The starting design was an 87-residue helical minibinder set against an Lrp/AsnC ligand binding domain-containing protein from unclassified Theionarchaea.

Target: MTANFVIPQDVQRFFVLVDVEPGQEDAVMERLTQFPETKEIHLIAGKHDILLCIDIEKKILEESLEKGLKFIKGKIRPLSGVRDTDTLTVGKTFIRKAP

Starting design: MSEFLRMQVRNVLAFLDALERKMRDDPEGASLIRRAKAILRELEEDPGEEARRRIIRRLERLLEEAQDQRAIAALISSIIEMIAESS

A model of the two together, with the target as the first chain:
């Protein structure tokens, strides 16, 4: 079965490695799936890390990059159980945002 | 290879390194990530236009194998688009 993974033209995609406190994985997963920005999510074996794909509405590239990084910093990183994040921005500018 | 593409490939490789290290207990996922890394490293060594087309085809085949790992598949697809846009 083939799924369509092409990035829509009107979004900016980010991949986020989410480092989770042991034992908090299910709670963090539940919260992350509630965000409308979440496109794909995968709990990595060992249950301490999540690979998250989010899409942020793109009207102007610089604004969408800022919105995405602010969303990660303001909505994801403060979640109970999240220890850290590591971000890869997709598209014309690939930015790896370190902690 | 342009400096911009080289930098993009380097950033992706670093992210895949971090991801692979976290997947020690997920051999199927780790294998997909390792194979994606190996393909991308060939592009660093031979950045010509013909090599880029070959690399895209190999990543497309890897993407087909990754369909059950949806987030990894999305990542591979995004890498393919990055390489295609640099042409």

All structures and outcomes here were computed from models of the interface, and none was measured.

Binder helix 1 lay across the target's strands, with its Phe15 among target Phe15, Leu17, Leu51 and Asp86 through Leu88, and its Lys22 salt-bridged to target Asp49. Along binder helix 4, Ala74 and Leu75 touched target Phe15, while Ser77 and Glu81 hydrogen-bonded to the backbone of target Phe5 and Ile7, respectively. Each mutant was made from the incumbent, the best design so far.

## Mutant 1

After mutation of alanine 14 to valine, leucine 75 to phenylalanine and glutamate 81 to aspartate, the binder showed a large loss in predicted affinity relative to the start. Ala14 had made no lasting contact, whereas Leu75 and Glu81 had both engaged the target. The mutant could not be placed reliably. Crowding at 75 or shorter reach at 81 may have contributed, but neither was isolated.

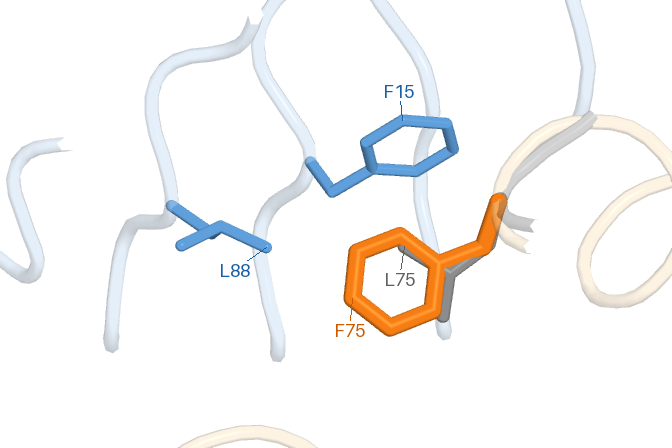
Leucine 75 (gray) to phenylalanine (orange), overlaid on the earlier pose, with target Phe15 and Leu88 (blue). Throughout, dashed lines are the polar contacts of just the one model drawn; some don't hold up in repeat predictions, and the text doesn't count them.

## Mutant 2

The predicted affinity of the alanine 74 to leucine mutant came out ahead, making it the incumbent. Alanine had touched target Phe5 and Phe15. Leucine also reached Glu40 and Cys53, probably filling vacant space over the strands. Nearby, binder Ser78 gained a hydrogen bond to target Arg13, though it lost contact with Val90.

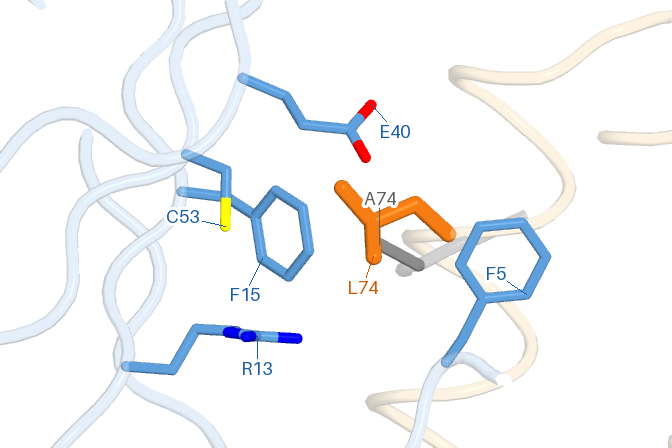
Alanine 74 to leucine, with target Phe5, Phe15, Glu40 and Cys53.

## Mutant 3

The binder bearing serine 77 to methionine was predicted to underperform the incumbent by far. Serine had rested against target Phe5, and methionine left the binder without a dependable position. The long side chain may not have fitted so close to the target.

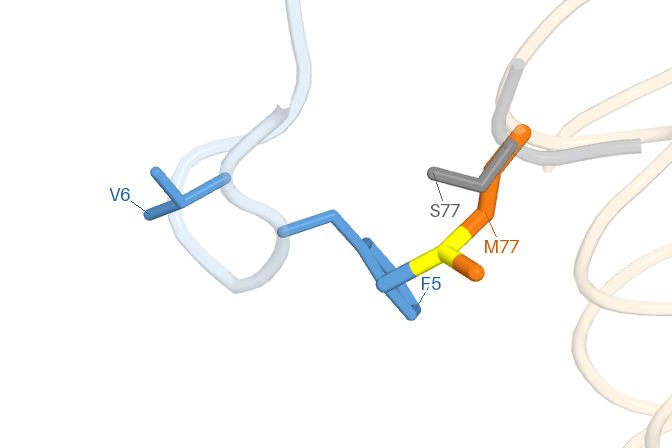
Serine 77 to methionine, with target Phe5 and Val6.

## Mutant 4

Mutating phenylalanine 15 to leucine brought a large loss in computed affinity against the incumbent. The binder's ring had spanned a hydrophobic patch including target Phe15, Leu17, Leu51 and Leu88. With leucine, no convincing complex emerged, suggesting that the patch needed the ring's breadth as well as its nonpolar character.

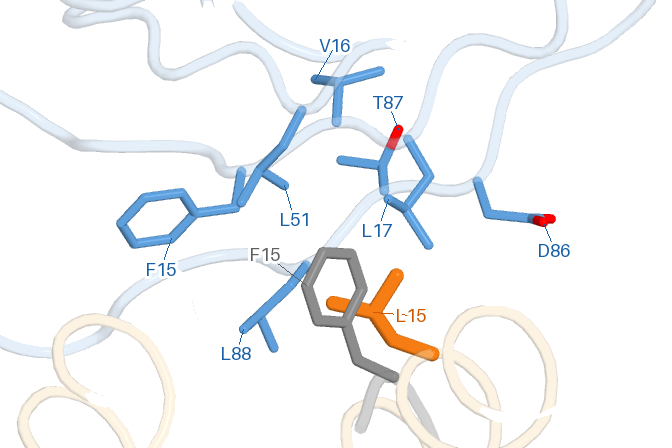
Binder phenylalanine 15 to leucine, with target Phe15, Leu17, Leu51 and Leu88.

## Mutant 5

The serine 77 to valine mutant came out far behind the incumbent in modelled affinity. Where serine had met target Phe5, valine's contacts were unknown because the binder's placement was uncertain. Together with methionine, this pointed to tight space, although valine's poor suitability for helices could also have mattered.

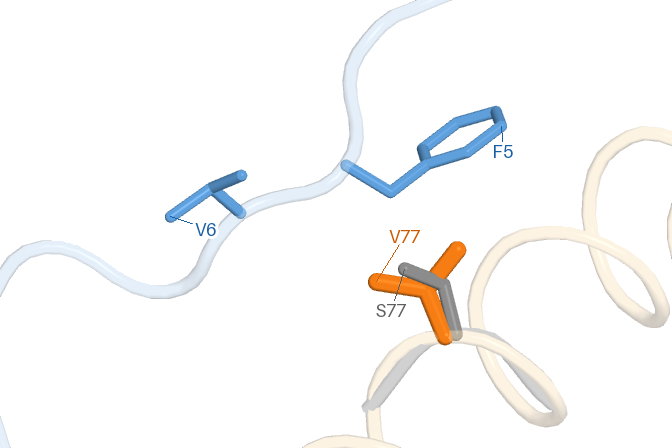
Serine 77 to valine, overlaid on the earlier pose, with target Phe5 and Val6.

## Mutant 6

The binder carrying glutamate 81 to glutamine outperformed the incumbent in the predictions and replaced it. Both residues lay against target Ile7 and hydrogen-bonded to its backbone. A contact with target Val6 disappeared, while binder Leu19 picked up target Ile44. A neutral amide, able to donate as well as accept hydrogen bonds, plausibly suited this nonpolar loop better than a charge did.

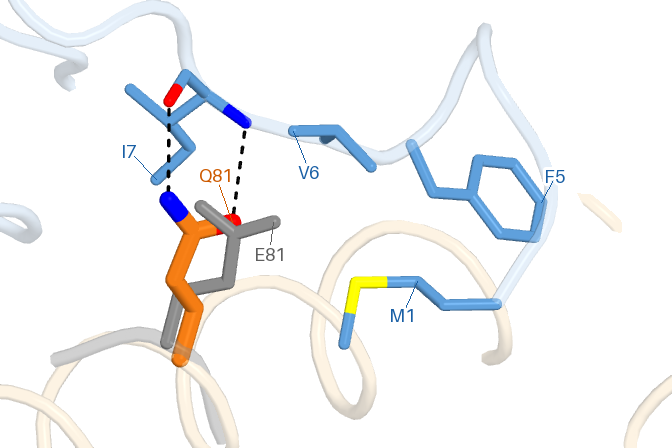
Glutamate 81 to glutamine, with target Met1, Phe5, Val6 and Ile7.

## Mutant 7

After mutation of glutamine 81 to serine, predicted affinity fell below the incumbent's. Serine still touched target Ile7 but lost the backbone hydrogen bond, apparently being too short to make it.

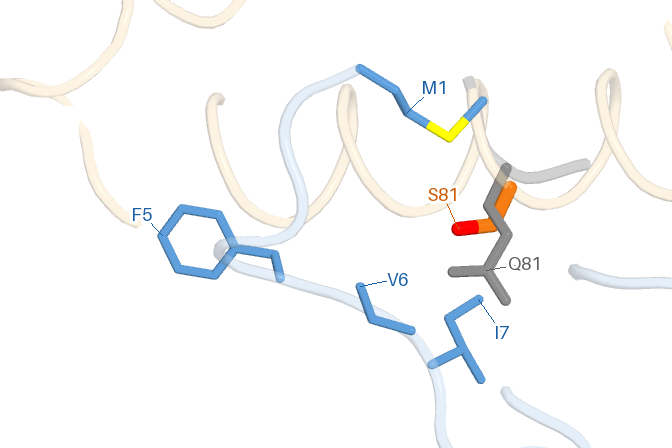
Glutamine 81 to serine, with target Met1, Phe5, Val6 and Ile7.

## Mutant 8

The mutant combining methionine 1 to serine, alanine 18 to lysine and serine 77 to alanine came out ahead of the incumbent in computed affinity, and all three mutations were kept. Position 1 held no stable contact either way. On helix 1, Ala18 had only grazed target Leu17 and Asp86, whereas lysine formed a salt bridge with Asp86. Ala77 retained target Phe5 and added Met1. Either the charge pair or the small, helix-favoring alanine could have helped, but their effects were not separated.

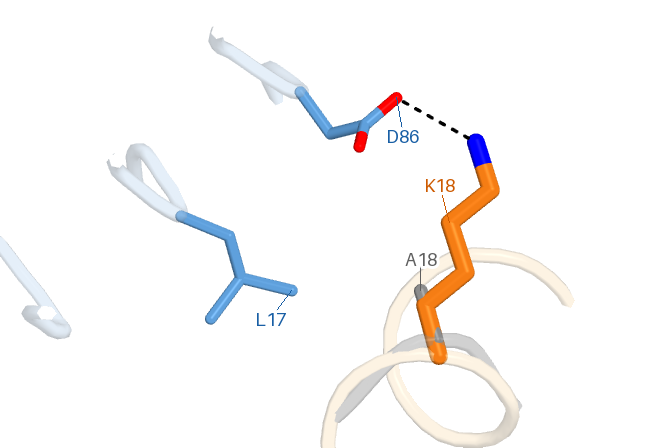
Alanine 18 to lysine, with target Leu17 and Asp86.

## Mutant 9

The binder bearing valine 12 to lysine, lysine 22 to arginine and methionine 23 to tryptophan was predicted to fall far short of the incumbent. Val12 had contacted target Leu88, Lys22 had paired with target Asp49, and Met23, in a loop, had brushed target Ile44. The mutant had no trustworthy placement. A charge beside target Leu88 or added bulk at the end of helix 1 were possible causes.

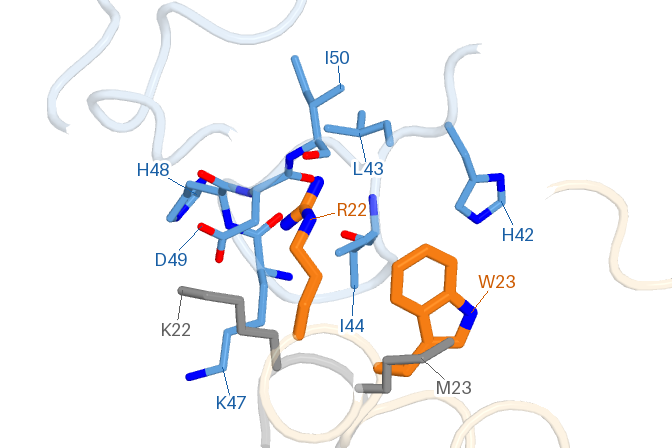
Lysine 22 to arginine and methionine 23 to tryptophan, overlaid on the earlier pose, with target His42, Ile44, Lys47 and Asp49.

## Mutant 10

After mutation of lysine 22 to glutamate, arginine 24 to asparagine and glutamine 81 to asparagine, predicted affinity dropped far below the incumbent's. The complex could not be modelled with confidence. Removing Arg24 might have eased repulsion from target Lys47, but glutamate put an acid where lysine had paired with target Asp49, and asparagine shortened the reach toward target Ile7. Either could have outweighed any relief.

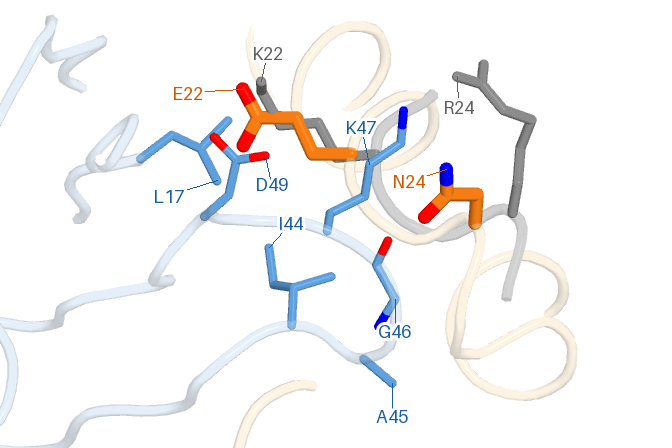
Lysine 22 to glutamate and arginine 24 to asparagine, overlaid on the earlier pose, with target Leu17, Lys47 and Asp49.

## Mutant 11

The alanine 51 to serine mutant came out about even with the incumbent in predicted affinity and was not kept. Neither residue at this helix 3 position made sustained contact with the target.

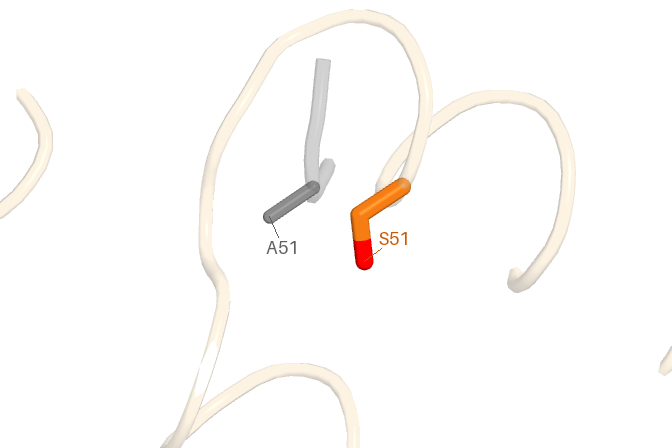
Alanine 51 to serine, with no target residue near enough to show.

## Mutant 12

The binder bearing phenylalanine 4 to methionine, arginine 53 to glutamate and leucine 75 to isoleucine was predicted to perform like the incumbent, which stayed. Position 4 exchanged contact with target Phe94 for a glancing one with Thr93, and position 53 remained off the interface. Ile75 kept target Phe15 and added Leu51. A similarly sized aliphatic residue seemed acceptable there, though opposing effects could have cancelled.

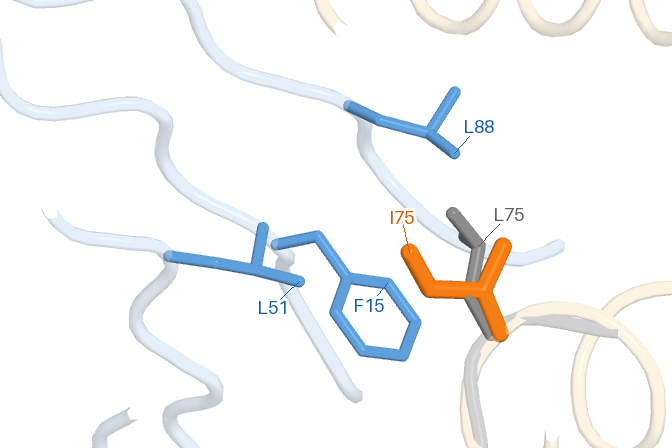
Leucine 75 to isoleucine, with target Phe15, Leu51 and Leu88.

## Mutant 13

Mutating leucine 74 to tryptophan left computed affinity roughly level with the incumbent's, and leucine was retained. Tryptophan preserved leucine's contacts, added target Arg13 and Lys39, and hydrogen-bonded to Glu40. The site evidently had room, but the contacts did not explain the absence of a gain.

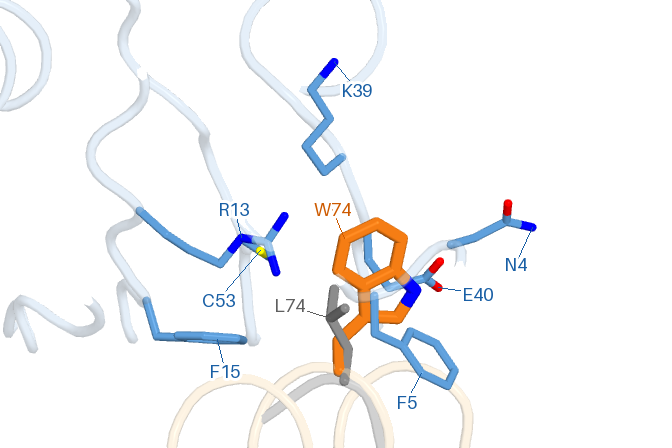
Leucine 74 to tryptophan, with target Phe5, Arg13, Phe15, Lys39 and Glu40.

## Mutant 14

Alone, phenylalanine 4 to methionine came out about even with the incumbent in modelled affinity and was not adopted. Contact shifted from target Phe94 to Ile95, suggesting that this end of helix 1 was loosely constrained.

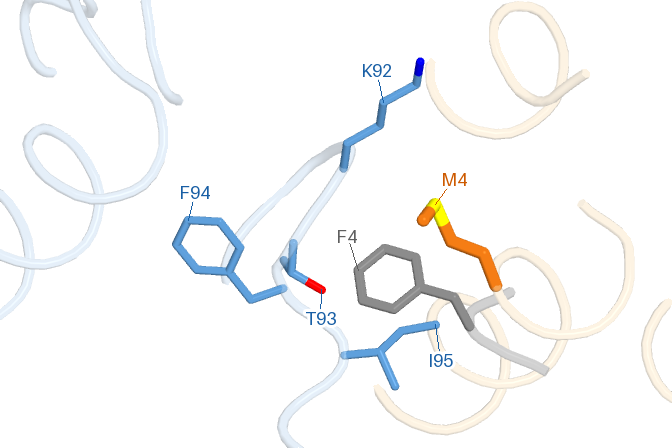
Phenylalanine 4 to methionine, with target Lys92 through Ile95.

## Mutant 15

The binder carrying phenylalanine 4 to methionine, valine 12 to isoleucine and glutamate 49 to arginine performed much like the incumbent in the predictions and did not displace it. Position 4 lost target Phe94 without finding another steady partner, and binder position 49 had none before or after. Ile12 met target Leu88 as valine had, consistent with a conservative hydrophobic exchange.

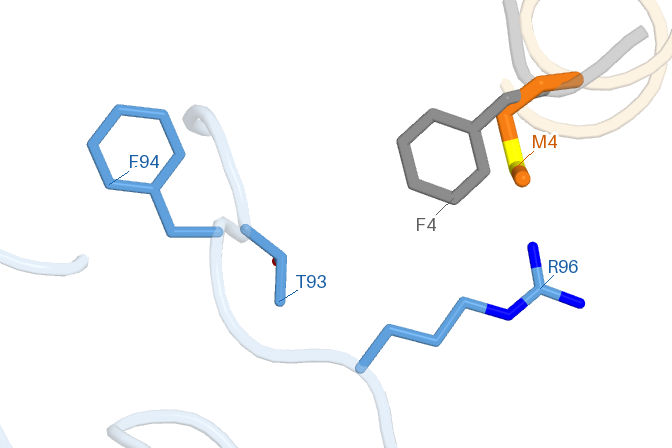
Phenylalanine 4 to methionine, with target Thr93, Phe94 and Arg96.

## Mutant 16

After mutation of leucine 75 to tyrosine, the binder showed a large loss in predicted affinity relative to the incumbent. Tyrosine kept target Phe15 and reached Leu88, but binder Phe4 and Leu19 lost target Phe94 and Leu17, respectively. The bulky, polar-tipped ring may have disturbed the seating of helix 1, which would fit the earlier loss involving phenylalanine here.

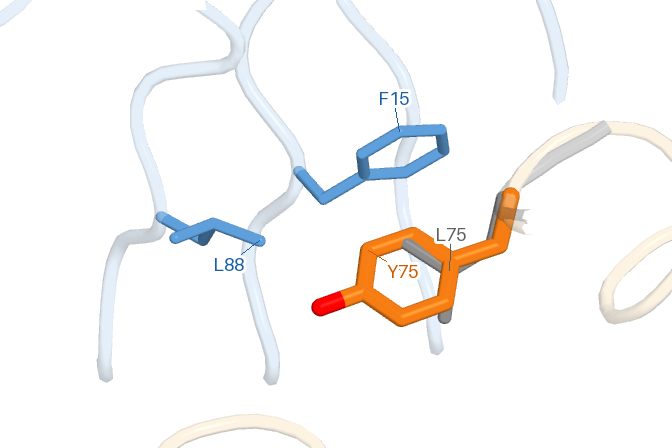
Leucine 75 to tyrosine, with target Phe15 and Leu88.

## What the predictions favored

Mutant 8 was best overall, with a confidently modelled interface and predicted affinity far above the start. It carried methionine 1 to serine, alanine 18 to lysine, alanine 74 to leucine, serine 77 to alanine and glutamate 81 to glutamine.

Final design: SSEFLRMQVRNVLAFLDKLERKMRDDPEGASLIRRAKAILRELEEDPGEEARRRIIRRLERLLEEAQDQRAIALLIASIIQMIAESS

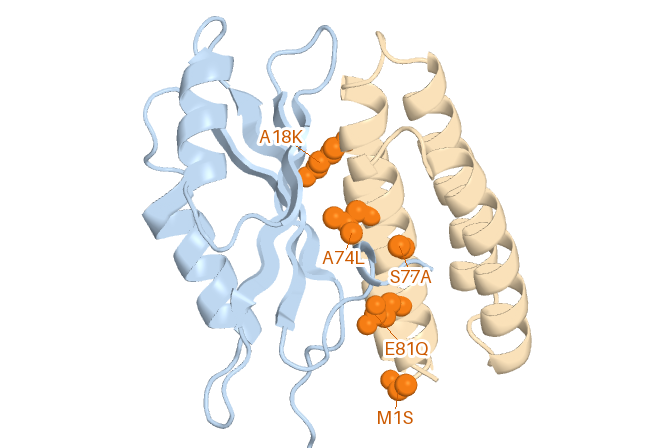
The final complex, with the target pale blue, the binder pale orange and side chains that differ from the start as orange spheres.

On binder helix 1, the predictions favored phenylalanine at 15 over the target's hydrophobic strands, flanked by aliphatic residues at 12 and 19. Lysines at 18 and 22 paired with target Asp86 and Asp49, though neither was tested alone. On helix 4, they favored a substantial hydrophobic residue at 74, leucine or perhaps isoleucine at 75, a very small residue at 77 beside target Phe5, and glutamine at 81 to reach the backbone of target Ile7.

They disfavored shrinking binder Phe15 to leucine, an aromatic ring at 75, extra bulk at 77 and a short side chain at 81. Combined mutations also argued, less firmly, against a charge at 12 or an acid at 22.